Side-chain changes in a minibinder against a BFN domain-containing protein

An arginine marks the spot where one strand of the target gives way to a loop, just past a hydrophobic run of leucine, leucine and isoleucine. The target is a BFN domain-containing protein from Planctomycetota, possibly a single domain of it, and the binder is a 63-residue miniprotein. All structures and binding effects here come from prediction, not measurement.

Target sequence: MLVPVNISRLLIREMADSQFVTLQEVEGSRSFPIAIGLNEAFAIERRMNGTVPPRPQTHDLLDSILASMDAKLVRIEIHDLDAGTFHARLVLEHEGRSITVDSRPSDALALGVASDTPVFVEDAVIEEAGSVASSSDGGGPSESPGFDEDLDEDDSEFQ

Starting binder: LRYIEVPFNLEDKWNFITIIDVNGGGDEELEREIEEILEEIREVRDDPEEVARLLERLVRLLQ

Predicted structure:
């Protein structure tokens, strides 16, 4: 079951290996963080803020491509948490047809924030992500808040 | 949007902590705790060990 969420917080620390975007239920109290890369965090920040760069950056270019093809980003779904990695998809509409595109959550969010695109998470995903955050209160806390997207692994192995 | 940016010095380079609070946070106690940590970072921003310790505390709070 898909649950609507919003970005509630973005934490950027340039010296750190990863940054955090926190998603919170629209009509509930559950929240969870996603570890993301610095470039993607800056893209989210800039596009939430409405700052327009002198030349289109990647997510601005993606918007222009969608617009040029008469496709609309309808919603974002964070639908799986697999081996510590969140998976998202873009749901597009083109010529009355629904199209899904695999995406990292960070890229999906960076794309969608400029147009207030609705974001959803599978109930099982937010339940799993929230339980890890709860359980980290007494031990040696990790810099990673449980789970990330695929980006950090790709940096070490190329992709 | 609430936009908080705190500069600090690490290894002779200026860095920033940026917090963007989009939904205005309904938890005033959490927001007050965040502000207290940020103010401490501003006060010790030339001491990398203290900054690192405060950053770890901030991350745990925001998880």
């Amino acid at each position: 079951m898909l649950v609507p969420v919003n970005i509630s917080r973005l934490l950027i620390r340039e010296m750190a290996d990863s940054q955090f975007v926190t998603l919170q239920e629209v009509e509930g109290s559950r929240s969870f963080p996603i570890a993301i890369g610095l470039n993607e965090a800056f893209a989210i920040e800039r596009r939430m803020n409405g700052t327009v760069p002198p030349r289109p950056q990647t997510h601005d270019l993606l918007d222009s491509i969608l617009a040029s093809m008469d496709a609309k980003l309808v919603r974002i779904e964070i639908h799986d948490l697999d081996a510590g990695t969140f998976h998202a998809r873009l749901v597009l509409e083109h010529e009355g047809r629904s199209i899904t595109v695999d995406s990292r959550p960070s890229d999906a969010l960076a794309l969608g924030v400029a147009s207030d695109t609705p974001v959803f998470v599978e109930d099982a995903v937010i339940e799993e992500a929230g339980s890890v955050a709860s359980s980290s209160d007494g031990g040696g806390p990790s810099e990673s808040p449980g789970f990330d997207e695929d980006l950090d692994e790709d940096d070490s192995e190329f992709q | 949007l609430r936009y908080i940016e705190v500069p600090f010095n690490l290894e002779d380079k200026w860095n920033f902590i940026t917090i963007i609070d989009v939904n205005g946070g309904g938890d005033e106690e959490l927001e007050r705790e965040i502000e207290e940590i940020l103010e401490e970072i501003r006060e010790v921003r030339d001491d990398p060990e203290e900054v690192a310790r405060l950053l770890e505390r901030l991350v745990r709070l925001l998880q």

Every change is made in the binder, on the current lead. The starting design holds that place at first, although it has no reliably predicted position on the target.

Trial 1. If Val22Leu is introduced, predicted binding stays about the same. This loop residue grows by one carbon, but the binder docks convincingly in neither form, so there are no contacts to compare. The starting design stays.

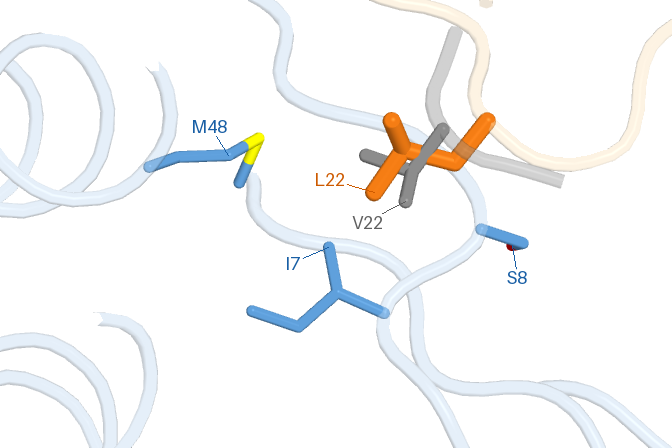
Val22Leu near target Ile7, Ser8 and Met48, with the old side chain in gray, the new one in orange and target residues in blue. Here and below, any dashes link polar atoms that lie close in one sampled model; the discussion ignores those that don't recur across predictions.

Trial 2. As for Arg60Gln, the binder is predicted to hold the target about as well as before. Removing this positive charge from the second helix leaves a glutamine with no consistent partner on the target. The change is not kept.

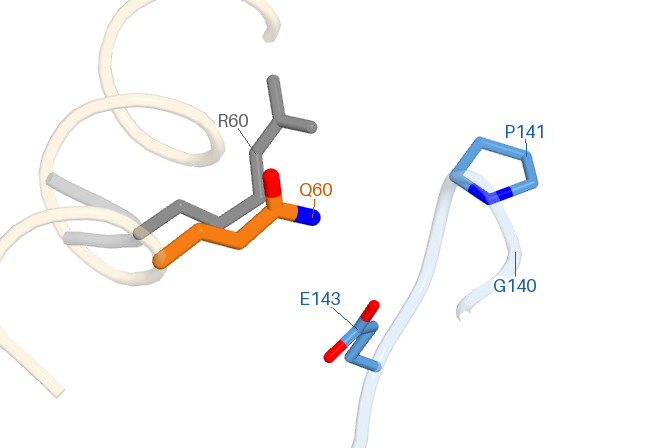
Arg60Gln with target Gly140, Pro141 and Glu143.

Trial 3. The Asp21Phe change greatly helps predicted binding. Where the placement was uncertain, the binder's second strand now lays a phenylalanine against target Arg9. An aromatic ring can rest along an arginine's long side chain, which probably serves better here than aspartate's short, charged one. This design becomes the current lead.

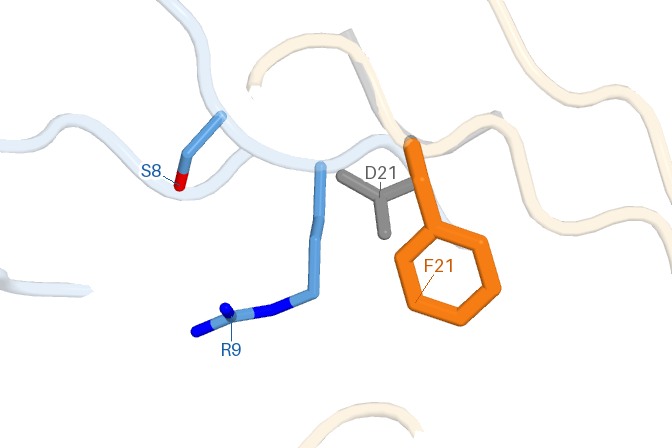
Asp21Phe with target Ser8 and Arg9.

Trial 4. In summary, Leu55Glu is a large predicted improvement. The leucine, in the second helix, lay against target Arg13 and Met15. Glutamate gives up Met15 but stays against Arg13 and forms a salt bridge with it. That pairing seems to outweigh the losses, which include binder Phe16's packing and backbone hydrogen bond with target Glu14. Glu55 is carried forward.

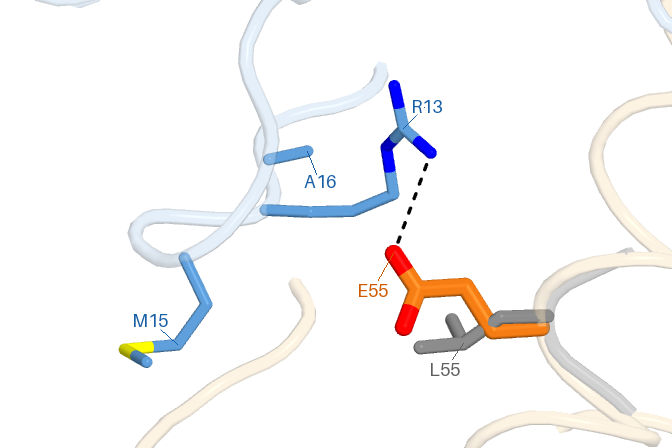
Leu55Glu with target Arg13, Met15 and Ala16.

Trial 5. If Leu10Val/Ile19Tyr is introduced, predicted binding falls sharply. Position 10, in the first strand, only grazes target Met15 either way. In the second strand, Tyr19 presses on target Arg9 and Leu11, which isoleucine merely brushed. New hydrogen bonds appear elsewhere, but binder Phe21 loses target Arg9 and binder Glu55 loses target Arg13. The bulky ring may displace these partners, though the two changes cannot be separated. Neither is kept.

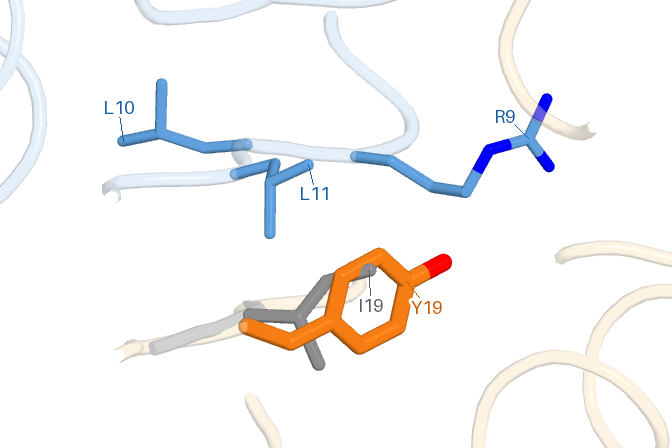
Ile19Tyr with target Arg9, Leu10 and Leu11.

Trial 6. With Gly25Pro, the binder is expected to hold the target much more loosely. The loop glycine lightly touched target Ser8 and Gln24, while proline makes no lasting contact. Although the binder's last helix gains contacts, proline may deny the loop a backbone shape that glycine allows. Gly25 stays.

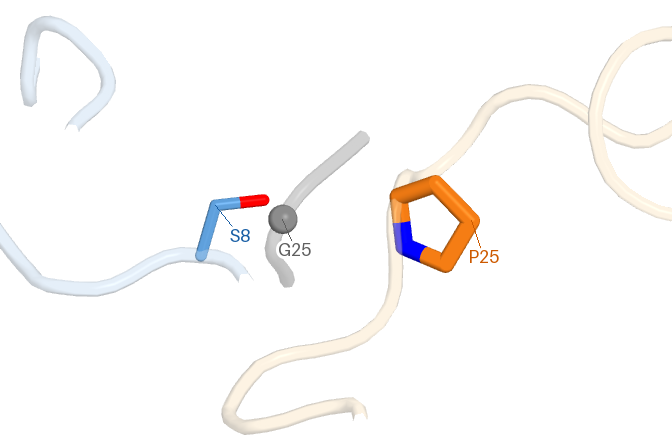
Gly25Pro with target Ser8.

Trial 7. The Val22Leu change, now made on a docked binder, badly hurts predicted binding. Both residues sit against target Ile7, Ser8 and Met48 and make a backbone hydrogen bond with Ser8, and binder Asn23 even adds a hydrogen bond to the target Ile7 backbone. The contacts do not explain the drop. Val22 stays.

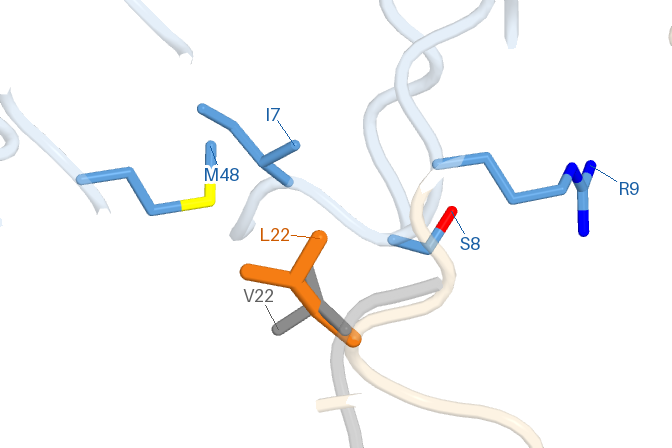
Val22Leu with target Ile7, Ser8, Arg9 and Met48.

Trial 8. Overall, Phe16Tyr is a large predicted setback. Either ring, on the second strand, only skims target Ile12, Arg13 and Glu14. The binder's C-terminal end rearranges, gaining hydrogen bonds to target Arg9 and Thr22 and trading target Pro145 for Pro33, but nothing clearly accounts for the loss. The current lead is unchanged.

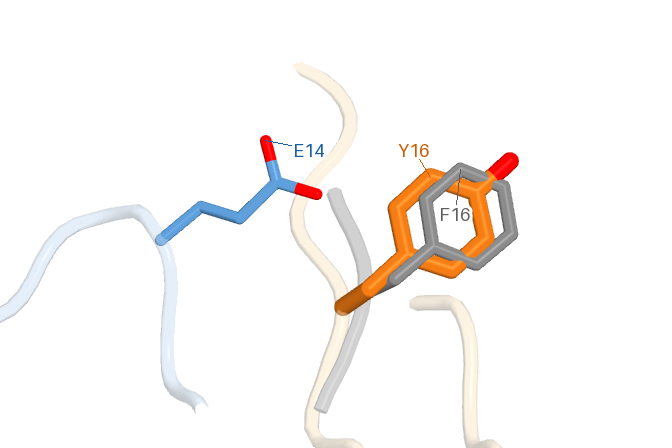
Phe16Tyr with target Glu14.

Trial 9. If Ile17Leu is introduced, the predicted verdict is a severe impairment. Isoleucine rests on target Arg13; leucine does too and also reaches target Leu11, but binder Glu55 no longer packs against Arg13. Isoleucine branches close to the backbone, which suits a strand and may better preserve the fit around this arginine. Ile17 stays.

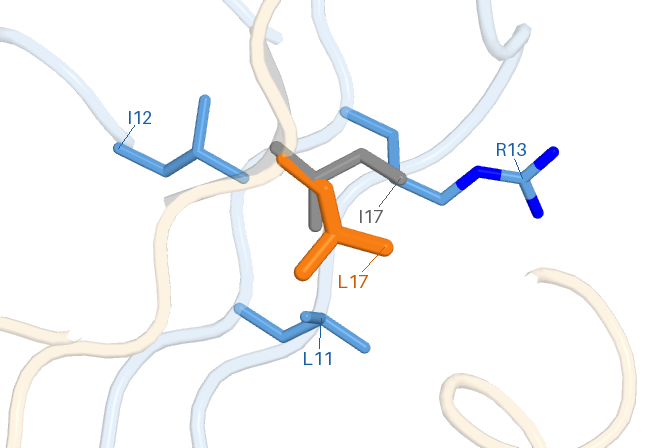
Ile17Leu with target Leu11, Ile12 and Arg13.

Trial 10. As for Glu55Tyr, modelled binding is much weaker. The salt bridge and close packing with target Arg13 give way to a glancing touch. The large ring apparently cannot place a polar group where the arginine can use it, and new contacts at the binder's C-terminus do not compensate. Glu55 stays.

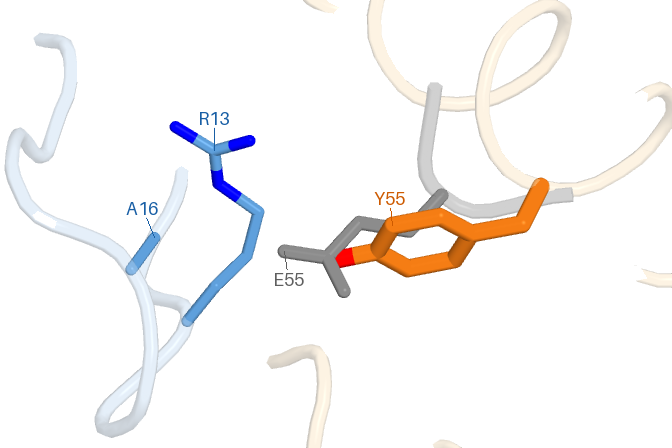
Glu55Tyr with target Arg13 and Ala16.

Trial 11. The Val22Asp change greatly harms predicted binding. Valine fitted against target Ile7, Ser8 and Met48, whereas with aspartate the whole binder loses its reliable placement. A charge is probably costly against this largely hydrophobic patch, and the leucine result suggests that shape matters too. The change is dropped.

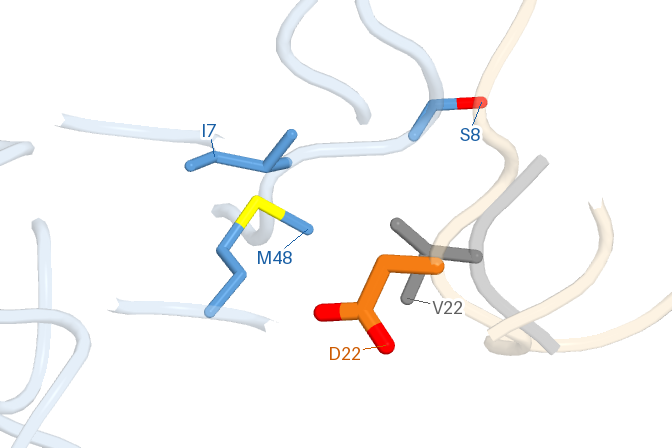
Val22Asp with target Ile7, Ser8 and Met48.

Trial 12. Taken together, Glu5Arg/Phe16Tyr is a predicted improvement. Glu5, in the first strand, had no regular partner, while Arg5 forms a salt bridge with target Glu14. Tyr16 now packs against Glu14 and bonds to it backbone to backbone, and binder Ile19 settles on target Leu11. Since Phe16Tyr alone fared much worse on the same design, Glu5Arg makes the difference in this pair, plausibly by replacing a like charge near Glu14 with an opposite one. Both changes enter the current lead.

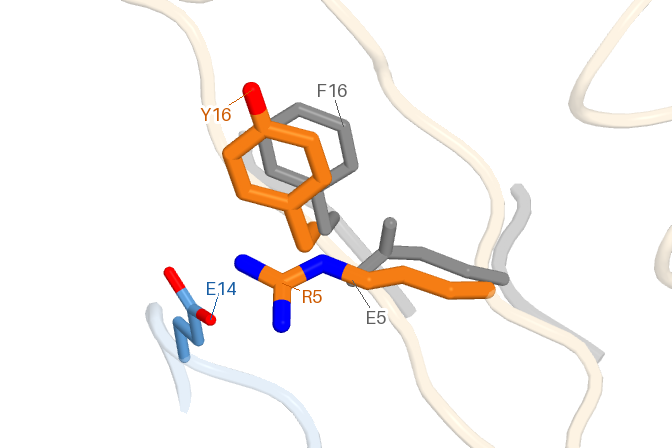
Phe16Tyr and Glu5Arg with target Glu14.

Trial 13. If Asn15Val/Asn23Ile is introduced, predicted binding drops steeply. Asn15, in the second strand, lay against target Met15, which valine hardly reaches. Loop position 23 stays at the fringe, near target Asn6 and Ile7. Despite some gains elsewhere, binder Arg5 loses its salt bridge, binder Leu10 leaves target Met15 and binder Leu58 leaves target Leu11. Either change could be responsible, and neither is kept.

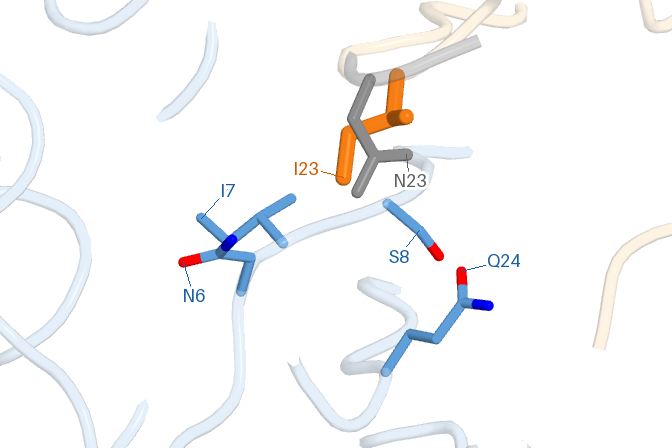
Asn23Ile with target Asn6, Ile7, Ser8 and Gln24.

Trial 14. With Phe21Tyr/Glu55Ser, the binder is predicted to hold the target more tightly. Tyr21 keeps a ring against target Arg9. Ser55 hydrogen-bonds to target Arg13, and neighbouring binder Glu56 takes over the salt bridge, so the arginine still has polar partners. Binder Leu1 gains target Asn49, and binder Tyr16 adds a hydrogen bond to target Glu14. The Arg5 salt bridge disappears, as does packing of binder Leu10 and Asn15 on target Met15. The credit belongs to the pair, which is carried forward.

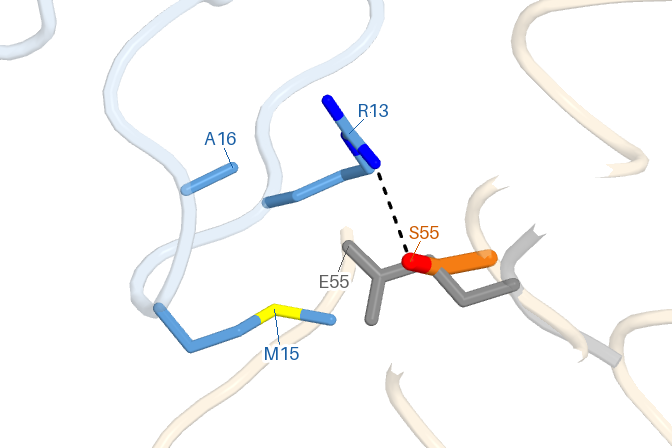
Glu55Ser with target Arg13, Met15 and Ala16.

Trial 15. The Tyr21Glu/Leu30Glu change is about neutral for predicted binding. Glu21 still lies along target Arg9 and adds a salt bridge to it, as does Glu30 from the first helix, where leucine scarcely reached. However, binder Val22 loses target Met48 and binder Leu1 loses target Asn49, which may cancel the benefit. The current lead stays.

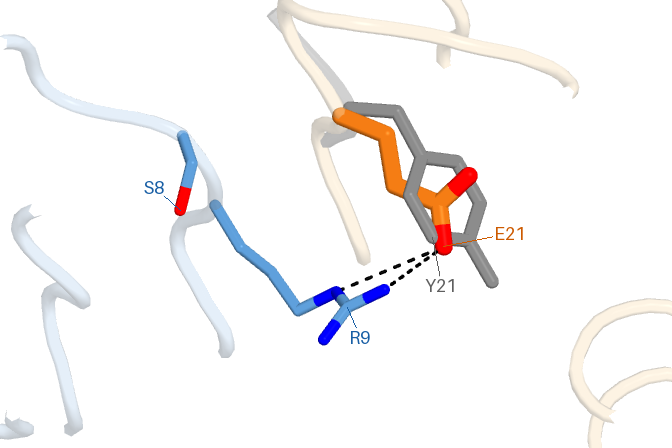
Tyr21Glu with target Ser8 and Arg9.

Trial 16. In summary, Ile19Leu is a predicted setback. Isoleucine lightly touched target Arg9 and Leu10, whereas leucine packs against target Leu11. The closer contact does not explain the decline, though leucine's weaker preference for strands may contribute. Ile19 stays.

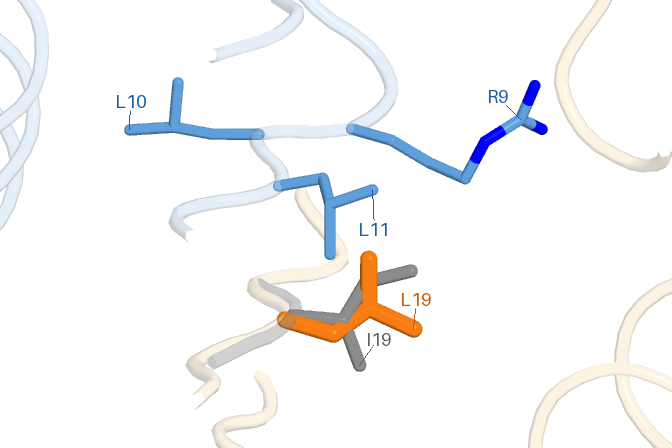
Ile19Leu with target Arg9, Leu10 and Leu11.

The best design overall is the one from trial 14, which differs from the start by Glu5Arg/Phe16Tyr/Asp21Tyr/Leu55Ser. It has a confidently modelled interface and is predicted to bind far better than the starting design.

Final binder: LRYIRVPFNLEDKWNYITIIYVNGGGDEELEREIEEILEEIREVRDDPEEVARLSERLVRLLQ

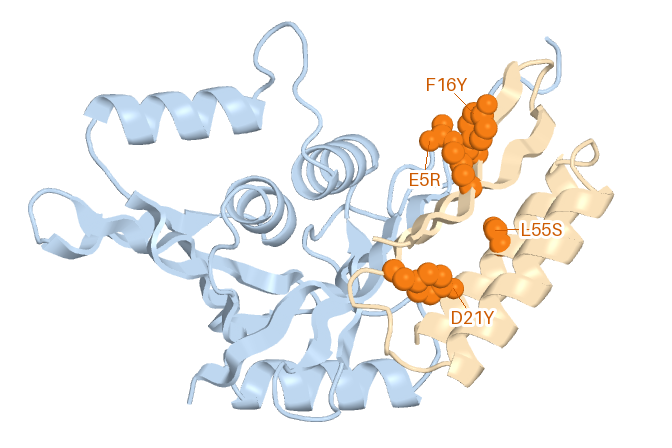
The whole final complex, with the target in pale blue, the binder in pale orange and side chains that differ from the start as orange spheres.

The predictions favor a binder that pairs a strand with the target's own, here through backbone hydrogen bonds from binder Tyr16, Thr18, Ile20 and Val22 to target Glu14, Ile12, Leu10 and Ser8. Hydrophobic side chains surround this seam: binder Leu58 and Leu62 cover target Leu11, binder Val59 meets target Phe20, and binder Phe8 and Ile17 meet target Met15. Binder Leu1 and Tyr3 reach the target helix bearing Glu45, Met48 and Asn49.

The two target arginines appear to want different things. Target Arg9 favors a side chain at binder position 21 that can lie along it, either a ring or, in combination with Glu30, a glutamate. Target Arg13 favors polar partners from the second helix, either Glu55 or Ser55 with Glu56, over leucine or tyrosine at 55. Arginine at binder position 5 helps alongside Tyr16, although its salt bridge does not persist.

The predictions also favor keeping isoleucine at binder positions 17 and 19, valine at 22 and glycine at 25. They argue against leucine in place of those branched residues, aspartate at 22 and proline at 25, and they show that extra contacts alone need not improve a design.